Client: The target is NinG: MKRITQREALDLGLTRFYTGKKCIHGHDSERYTLSGECVQCNNERARRQAKLRSEKMKAARMAREAA
The starting antibody Fv is: VH: EVQLLESGPELVRLGASVKVSCKASGYTLTLNYTYWVKQSHGKSLEWIGYISPVNGGISYNQKFKGKATLTVDKSSSTAFMHLNSLTSEDSAVYYCARFSFGGSDFPSPDYWGQGTSVTVSS VL: DIVMTQAAPSVPVTPGESVSISCRSSKSLLNDGGENMLYWFLQRPGQSPQLLIYRASNRASGVPDRFSGSGSGTAFTLRISKVEAEDVGVYYCMQLLGDYMTFGGGTKLDVK

Here is the predicted structure of the unmutated complex.
């Protein structure tokens, strides 16, 4: 991936940028221009939230059936 | 000076569509991307989405997928938001906003349009 | 989704006195660089939002130093010292962790 700074990305209207350095969690990933957050960190957070919602929905269905 | 100018107030019928524009002026904002925010009367702000003038730079709040469509005209530095199938819940003031560094080392949402009032009537 | 909560819908204040406005998030707003992705806005009557504070504690350009932000993680405070009549309006907190915004419900500053 081509290295672009956060400032350059904002000036060019790019939604992501790449520093060439891993984040603190070891991801070699692009970052969101506006927050500077590692995209892969955010994706992993989103996957954990989606899994938790699915487990809540399954539990709610089982509770209704037991009633 | 840097300004974001939105289109004027809209009174529209239930089930119709509306297109709101946001024109940027100022040297550094012509290539930036635009955030859109909704504020219903007496309520807080909701993020709708953002669009960059660079291809592939679109993101929507899931709540507004299918309701809002964002586009941009790079030659006029104008962003557009199209709202379809209007209901009374779409009545709100709609803001556009852009990010800049503002003399700092981190971008912030420091430029806002004046707001476009959309009123949906039966 | 990250829920932003401003528990007080309004706060009364006498001009010249100081006030604090609280904001809480349902999750930590620290990004992987240790920055709190929390923003404060003032919306004066009939106007668009005005940025006051970015990343929890940094004043935006042109914002008087009587405005200050503090806090970390899930709890944040906006402090206004020596409140002036022009400070009347609704104050919103907002998070931008990743590329997704959510706003608090707002706190109206009721200047007596």
């Amino acid at each position: 991936m081509k290295r672009i700074t956060q400032r350059e990305a904002l000036d060019l209207g790019l939604t992501r940028f790449y520093t060439g350095k891993k984040c603190i969690h070891g991801h070699d990933s692009e970052r969101y221009t506006l927050s500077g957050e590692c995209v892969q960190c955010n994706n992993e957070r989103a996957r954990r939230q989606a899994k938790l919602r699915s487990e809540k929905m399954k539990a709610a269905r089982m509770a209704r059936e037991a009633a | 000076e840097v300004q974001l100018l939105e289109s004027g107030p809209e009174l529209v019928r239930l089930g119709a569509s509306v297109k709101v524009s946001c024109k940027a002026s100022g040297y550094t904002l012509t290539l930036n991307y635009t955030y859109w925010v909704k504020q219903s009367h007496g309520k807080s702000l909701e993020w709708i989405g953002y669009i960059s003038p660079v291809n592939g730079g679109i993101s929507y709040n899931q709540k507004f997928k299918g309701k809002a469509t964002l586009t941009v005209d790079k030659s006029s530095s104008t962003a557009f938001m199209h709202l379809n199938s209007l209901t009374s819940e779409d009545s709100a003031v709609y803001y556009c906003a852009r990010f800049s560094f503002g003399g700092s080392d981190f971008p912030s949402p420091d430029y806002w349009g004046q707001g476009t009032s959309v009123t949906v009537s039966s | 989704d990250i829920v932003m909560t401003q528990a007080a819908p309004s706060v009364p204040v006498t001009p010249g006195e100081s006030v604090s406005i609280s904001c809480r998030s349902s999750k930590s707003l620290l990004n992987d660089g240790g920055e709190n992705m929390l923003y404060w806005f003032l919306q004066r009557p009939g106007q668009s939002p005005q940025l006051l504070i970015y990343r929890a504690s940094n004043r935006a350009s042109g914002v008087p130093d009587r405005f200050s932000g503090s806090g970390s993680g899930t709890a944040f405070t906006l402090r206004i010292s020596k409140v002036e009549a022009e400070d009347v309006g609704v104050y919103y907190c907002m998070q931008l962790l990743g590329d997704y915004m959510t706003f608090g419900g707002g706190t109206k500053l009721d200047v007596k």
Where is the site?

Consultant: It spans helical target residues within Gln6–Leu12 and Cys41–Gln49, and the loop segments Gly13–Thr15, Cys23–His25 and Arg31–Cys38. Numbering runs sequentially along each chain, without an antibody scheme. All structures and binding outcomes here are computed predictions, not measurements.

Client: Does heavy-chain F106L + P107T with light-chain G98E weaken binding?

Consultant: Yes, it is predicted to. These substitutions lie in CDR-H3 and CDR-L3, but neither the start nor the variant docks convincingly, so contacts offer no explanation. The start remains the parent sequence.

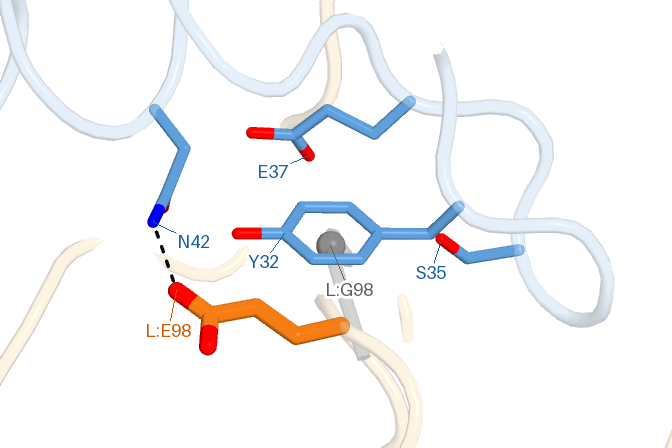
Light-chain G98E with target Tyr32, Ser35, Glu37 and Asn42; close-ups show old side chains gray, new ones orange and target residues blue. The close-ups each come from a single predicted structure, whose polar contacts are dashed; the text goes by what most predictions agree on, which may be fewer bonds.

Client: What happens to binding with heavy-chain S52N and light-chain M37H?

Consultant: Predicted binding gets weaker. These polar replacements in CDR-H2 and CDR-L1 still give no reliable pose to interpret, and both are dropped.

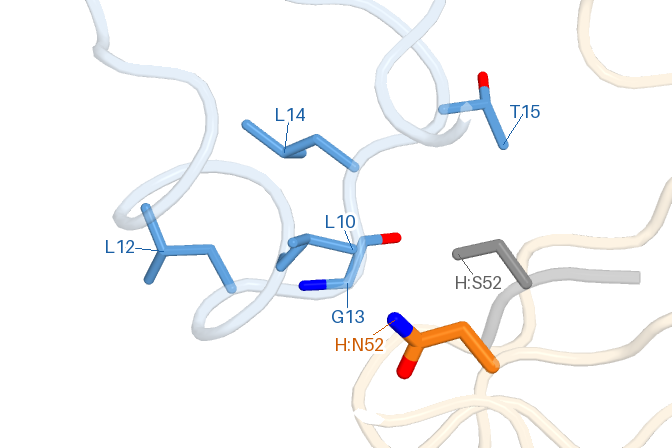
Heavy-chain S52N with target Leu10, Gly13 and Thr15.

Client: Does heavy-chain F99V with light-chain D32L reduce binding to the target?

Consultant: Yes, in the prediction. CDR-H3 gives up a ring and CDR-L1 a negative charge, but placement stays too uncertain to say which matters. The parent sequence stands.

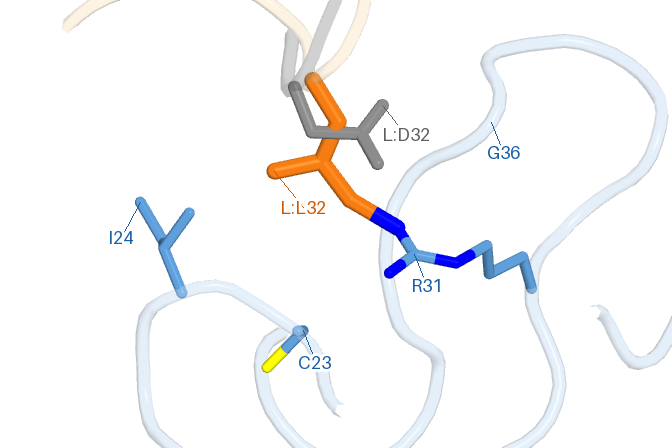
Light-chain D32L with target Cys23, Ile24 and Arg31, the old binder laid onto the new pose.

Client: I would be grateful to learn whether heavy-chain Y33F + V54K + N55T is expected to keep, gain or lose binding.

Consultant: It is expected to gain, and a credible pose appears. Phe33 in CDR-H1 rests against target Leu10, Gly13, Thr15, Thr33 and Leu34. In CDR-H2, Lys54 hydrogen-bonds to the target's Asp11 backbone and touches Leu12, while Thr55 bonds to the Gly13 backbone. Removing a hydroxyl may suit the leucine-lined patch, though the substitutions share the credit. This becomes the parent sequence.

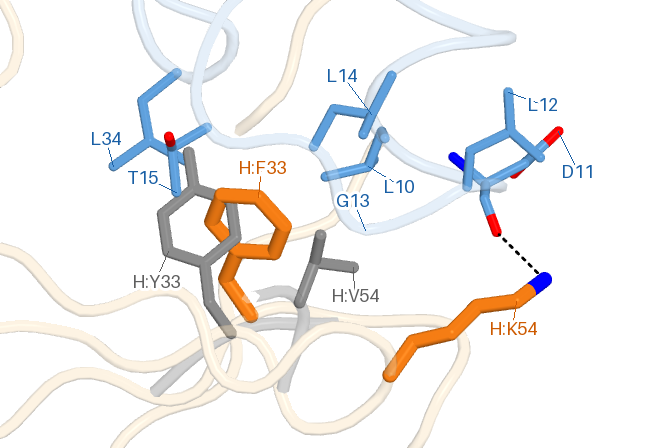
Heavy-chain Y33F + V54K with target Leu10, Asp11, Leu12 and Leu34.

Client: Does heavy-chain F99Q with light-chain D32N weaken binding?

Consultant: Yes, predicted binding falls and the pose becomes unreliable. In the parent sequence, which stays, heavy-chain Phe99 covers target Leu34, and light-chain Asp32 lies against target Cys23 and Ile24 and forms a salt bridge with Arg31. Neutral asparagine would ease repulsion from nearby target Glu37, but losing the bridge or the ring probably costs more.

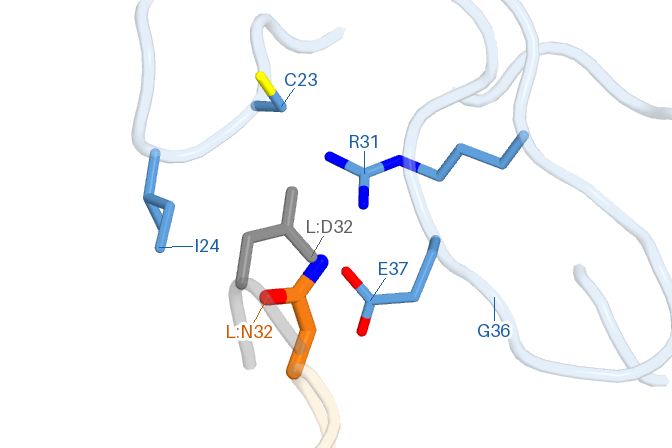
Light-chain D32N with target Ile24, Arg31 and Glu37.

Client: What happens to binding if we go with heavy-chain F33N + S52A + F101L?

Consultant: Predicted binding weakens, again without a dependable pose. The step removes Phe33 from its patch, the Ser52 hydroxyl that bonds to the target's Gly13 backbone, and the Phe101 ring lying along target Gln6, Arg7 and Leu10. Any of these could matter, and none is kept.

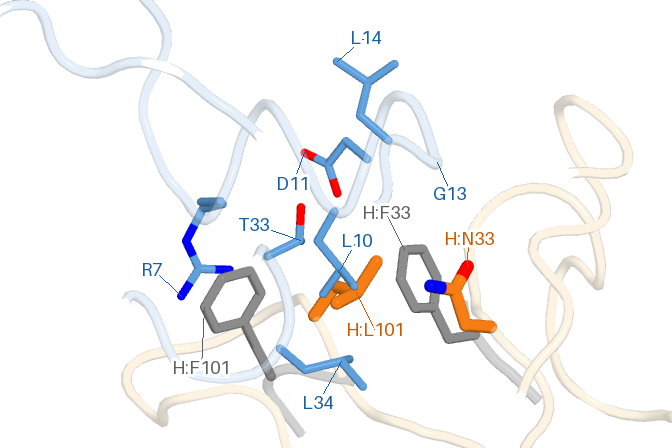
Heavy-chain F33N + F101L with target Arg7, Leu10 and Leu34, the variant laid onto the earlier design's pose.

Client: Does heavy-chain S108I with light-chain G33L reduce binding?

Consultant: No, it increases predicted binding, and both carry forward. Heavy-chain position 108 makes no lasting target contact either way. Light-chain Leu33 grazes target Arg31 and Gly36, where glycine had no stable contact. Backbone hydrogen bonds from heavy-chain Ser104 to target Arg7 and light-chain Leu97 to target Ser35 disappear, so contacts hardly explain the gain.

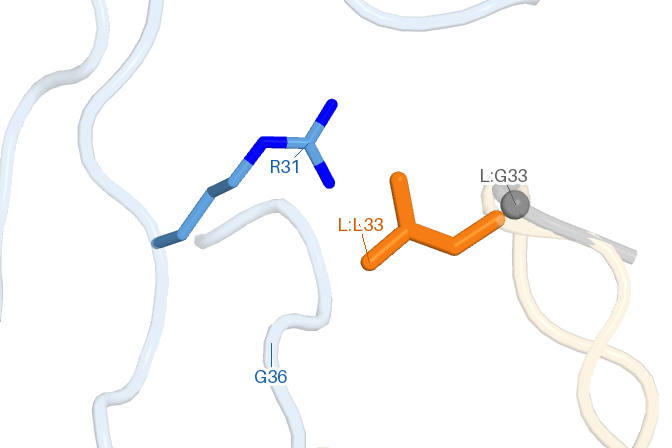
Light-chain G33L with target Arg31 and Gly36.

Client: Is heavy-chain L31G + I58S expected to keep, gain or lose binding?

Consultant: It is expected to gain, giving a new parent sequence. Gly31 only brushes target Leu10 and Asp11, as leucine did, and Ser58 now just reaches target Thr15. Heavy-chain Ser104 recovers its backbone bond to target Arg7, while light-chain Leu97 leaves target Glu37. Trimming the rim may help the loops settle, though that is only an inference.

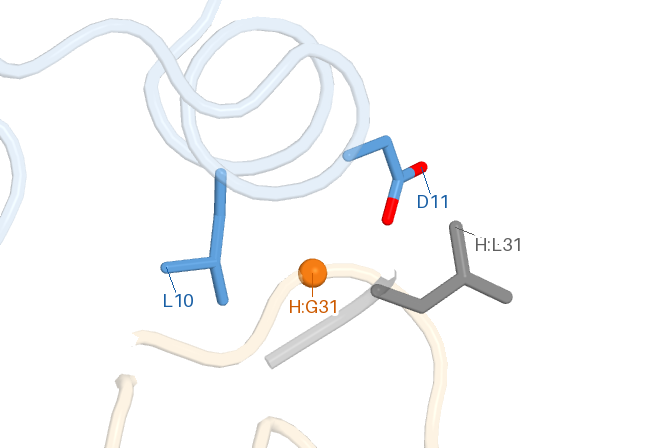
Heavy-chain L31G with target Leu10 and Asp11.

Client: Does heavy-chain G31K + Y50V weaken binding?

Consultant: Yes, it is predicted to, so neither stays. Lys31 remains marginal, with no salt bridge to target Asp11. Tyr50 spans target Thr15 and Leu34, whereas valine reaches only Leu34, and heavy-chain Lys54 loses its bond to the Asp11 backbone. Valine may be too short here.

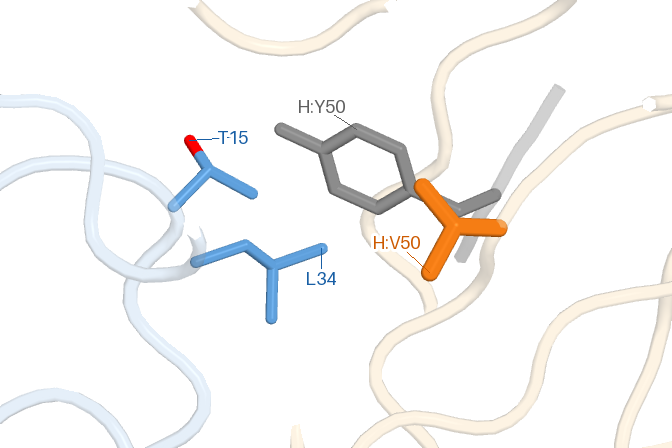
Heavy-chain Y50V with target Thr15 and Leu34.

Client: What happens with heavy-chain F101I + S104A and light-chain L96A?

Consultant: Modelled binding gets weaker. Heavy-chain Ile101 keeps target Arg7 and Leu10 but misses Gln6, and Ala104 lacks the backbone bond to Arg7. Light-chain Ala96 gives up target Leu34 and merely skims Ser35. Heavy-chain Pro107 picks up Leu34, apparently without making up for the smaller side chains. The parent sequence stands.

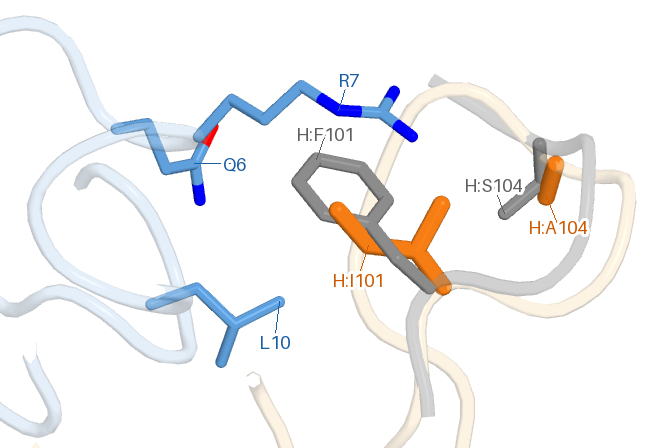
Heavy-chain F101I + S104A with target Gln6, Arg7 and Leu10.

Client: Does heavy-chain S52M + F99W + S104D reduce binding to the target?

Consultant: No, predicted binding increases, and all three enter the parent sequence. Met52 trades serine's hydrogen bond for broader packing across target Leu10, Gly13, Leu14 and Thr15, while heavy-chain Phe33 and Tyr50 withdraw from Thr15. Heavy-chain Thr55 adds a bond to the target's Leu12 backbone. Trp99 still covers target Leu34, and Asp104 keeps the backbone bond to target Arg7, whose charge may favor an acidic neighbor. No single substitution can be credited.

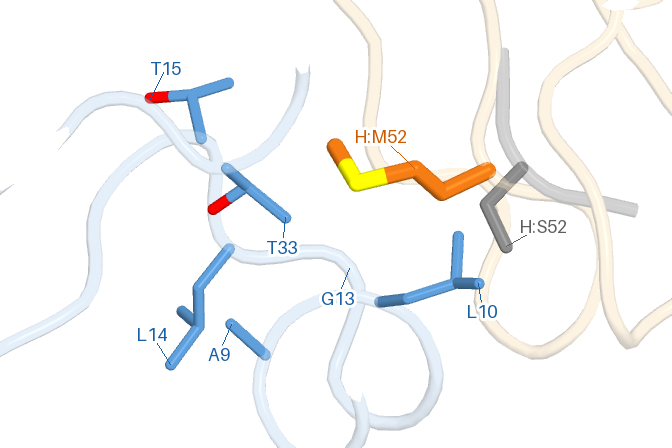
Heavy-chain S52M with target Leu10, Gly13, Leu14 and Thr15, the old binder laid onto the new pose.

Client: I would be grateful to learn whether heavy-chain G31F with light-chain L97Y should keep, gain or lose binding.

Consultant: It is predicted to lose, and is dropped. Heavy-chain Phe31 presses on target Asp11, where glycine only skimmed Leu10. Light-chain Tyr97 hydrogen-bonds to target Arg45 and the Asn42 backbone, where leucine simply packed against Arg45. However, heavy-chain Lys54 leaves target Asp11 and Thr55 leaves Leu12, so the new contacts may come at CDR-H2's expense.

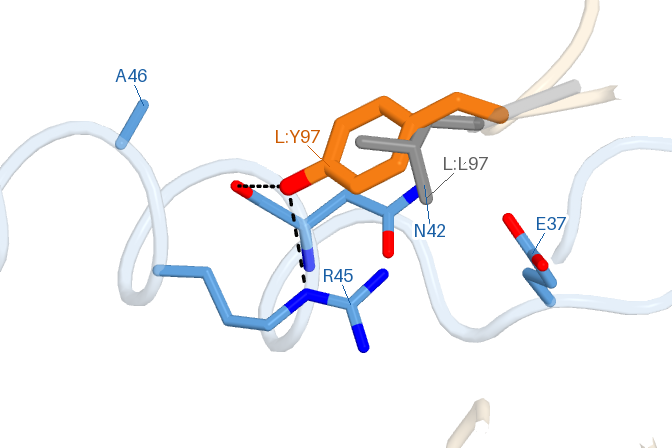
Light-chain L97Y with target Asn42 and Arg45.

Client: Does heavy-chain Y50E with light-chain L97K + G98L weaken binding?

Consultant: Yes, sharply in the prediction, and no trustworthy pose remains. In the parent sequence, which stays, heavy-chain Tyr50 meets target Leu34, light-chain Leu97 meets target Arg45, and light-chain Gly98 makes backbone bonds to target Ser35 and Glu37. Glutamate beside a leucine, lysine beside an arginine and bulk in place of glycine are all plausible causes.

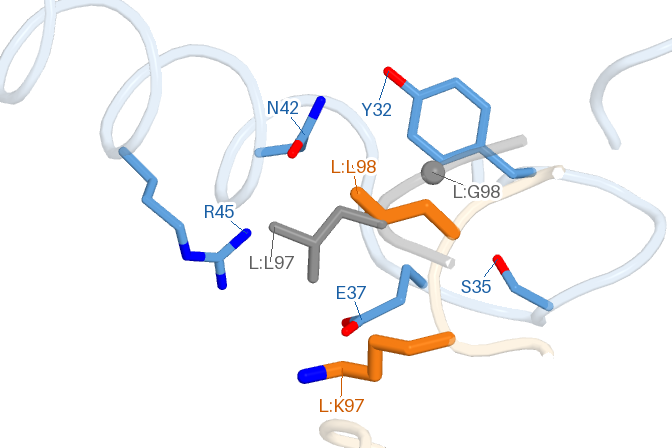
Light-chain L97K + G98L with target Ser35, Glu37 and Arg45.

Client: What happens if we go with heavy-chain K54Y + W99I and light-chain L30Q?

Consultant: Predicted binding weakens, so the parent sequence stands. Heavy-chain Tyr54 touches target Asp11 as lysine does, but Ile99 scarcely reaches target Leu34. Light-chain Gln30 lacks leucine's backbone bond to target Arg45. Heavy-chain Phe101 and Asp104 also let go of target Arg7, suggesting that tryptophan may help position CDR-H3.

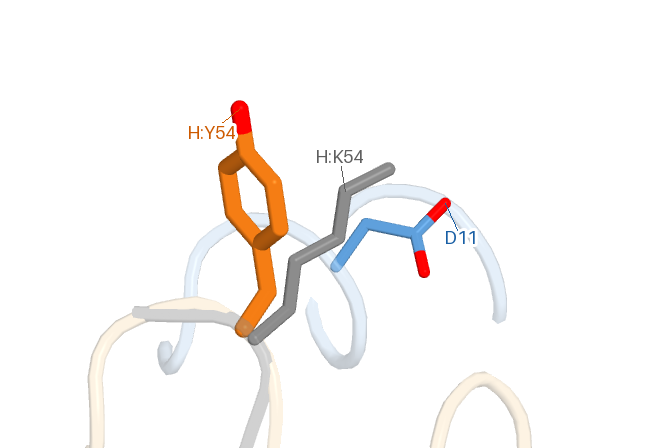
Heavy-chain K54Y with target Asp11.

Client: Does heavy-chain T30A + S58P reduce binding?

Consultant: Yes, predicted binding falls a long way, and both are dropped. Thr30 and Ser58 only graze target Asp11 and Thr15 respectively; Ala30 stays marginal and Pro58 loses touch. More telling, heavy-chain Met52 loses target Leu10 and Leu14, and Lys54 loses Asp11. Proline may distort CDR-H2, though the alanine could also contribute.

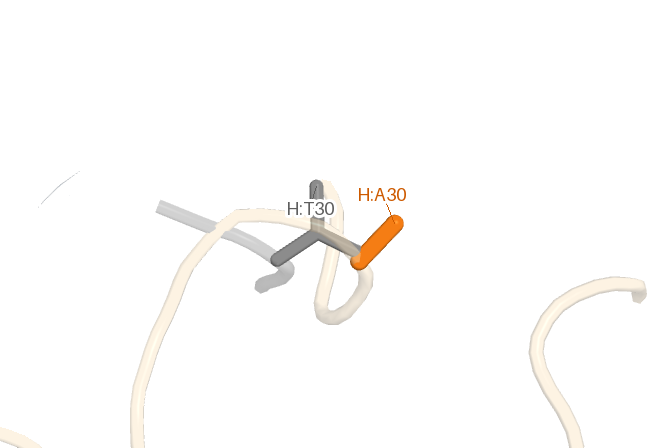
Heavy-chain T30A, the old binder laid onto the new pose, with no target residue close enough to draw.

Client: Is light-chain L33Y + G98L expected to keep, gain or lose binding?

Consultant: It is expected to lose heavily, and is not kept. Tyr33 bonds to target Arg31, where leucine rested on Gly36. Leu98 packs against target Tyr32, Glu37 and Asn42 but forfeits glycine's backbone bond to Glu37. Light-chain Asp32 sits near that like-charged glutamate, and heavy-chain Thr55 loses its bonds to the target backbone. The added bulk may shift the whole antibody.

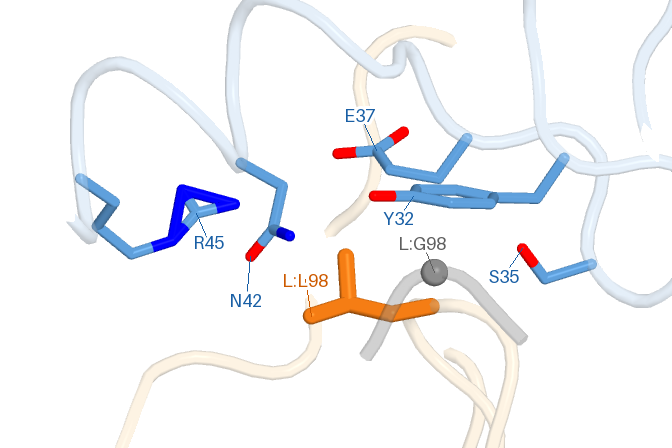
Light-chain G98L with target Tyr32, Ser35, Glu37 and Asn42.

Client: Does heavy-chain W99F + F101L with light-chain G98N weaken binding?

Consultant: Yes, greatly in the prediction, so the parent sequence stands. Heavy-chain Phe99 and Leu101 retain their predecessors' partners, though Asp104 loses its bond to target Arg7. Light-chain Asn98 bonds to target Asn42, but the backbone bond to Glu37 goes again, and light-chain Asp32 again nears that glutamate. This recurrence suggests glycine fits best, although it is never changed alone.

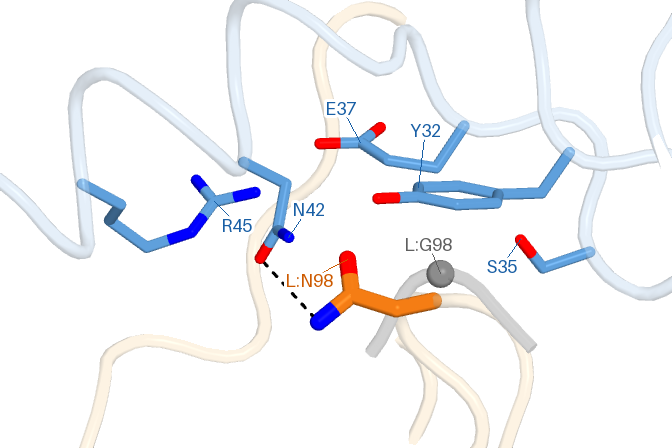
Light-chain G98N with target Ser35, Glu37 and Asn42.

Client: What happens with heavy-chain F33L and light-chain L33F + L97Y?

Consultant: Predicted binding gets weaker, and none is kept. Heavy-chain Leu33 holds target Leu34 but loses Leu10 and Thr33, suggesting the ring's reach matters. Light-chain Phe33 meets target Gly36 just as leucine does. Light-chain Tyr97 adds target Asn42 to Arg45, but once more heavy-chain Thr55 leaves target Leu12.

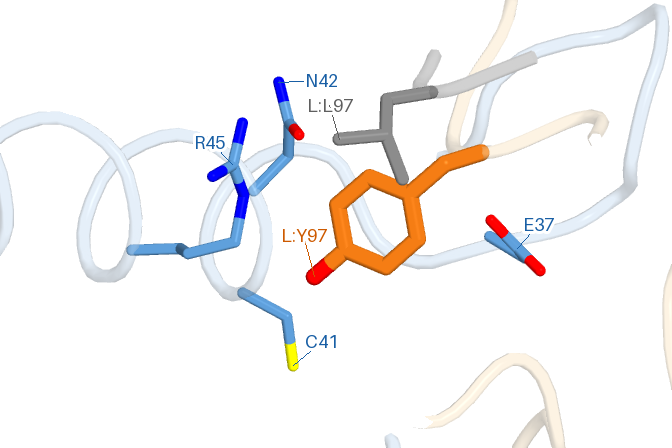
Light-chain L97Y with target Asn42 and Arg45.

Client: Which design is best overall?

Consultant: The one with heavy-chain L31G + Y33F + S52M + V54K + N55T + I58S + F99W + S104D + S108I and light-chain G33L. Its predicted binding is far better than the start's, with moderate confidence in the interface.
Its sequence is: VH: EVQLLESGPELVRLGASVKVSCKASGYTLTGNFTYWVKQSHGKSLEWIGYIMPKTGGSSYNQKFKGKATLTVDKSSSTAFMHLNSLTSEDSAVYYCARWSFGGDDFPIPDYWGQGTSVTVSS VL: DIVMTQAAPSVPVTPGESVSISCRSSKSLLNDLGENMLYWFLQRPGQSPQLLIYRASNRASGVPDRFSGSGSGTAFTLRISKVEAEDVGVYYCMQLLGDYMTFGGGTKLDVK

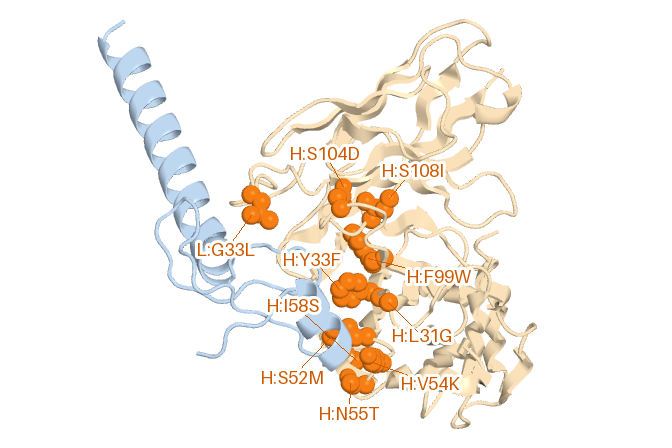
The final complex, target pale blue and binder pale orange, with side chains that differ from the start as orange spheres.

Client: What does this target want from a binder?

Consultant: The predictions favor large hydrophobic side chains around target Leu10 and Leu34: heavy-chain Phe33, Tyr50, Met52, Trp99 and Phe101, with light-chain Leu96. Acidic partners suit two target arginines, with heavy-chain Asp105 bridging to Arg7 and light-chain Asp32 to Arg31. Backbone hydrogen bonds hold the edges: heavy-chain Thr55 reaches the target's Leu12 and Gly13 backbone, light-chain Ser28 and Leu30 engage target Arg45, and light-chain Gly98 engages target Ser35 and Glu37.

They disfavor shrinking the central side chains or making them polar, removing the charge at light-chain 32, replacing light-chain Gly98 or Leu97, and putting proline at heavy-chain 58. Since substitutions always come in groups here, each preference is an inference. Extra local contacts repeatedly accompany weaker predicted binding when established ones are lost, so judge a substitution by the whole interface.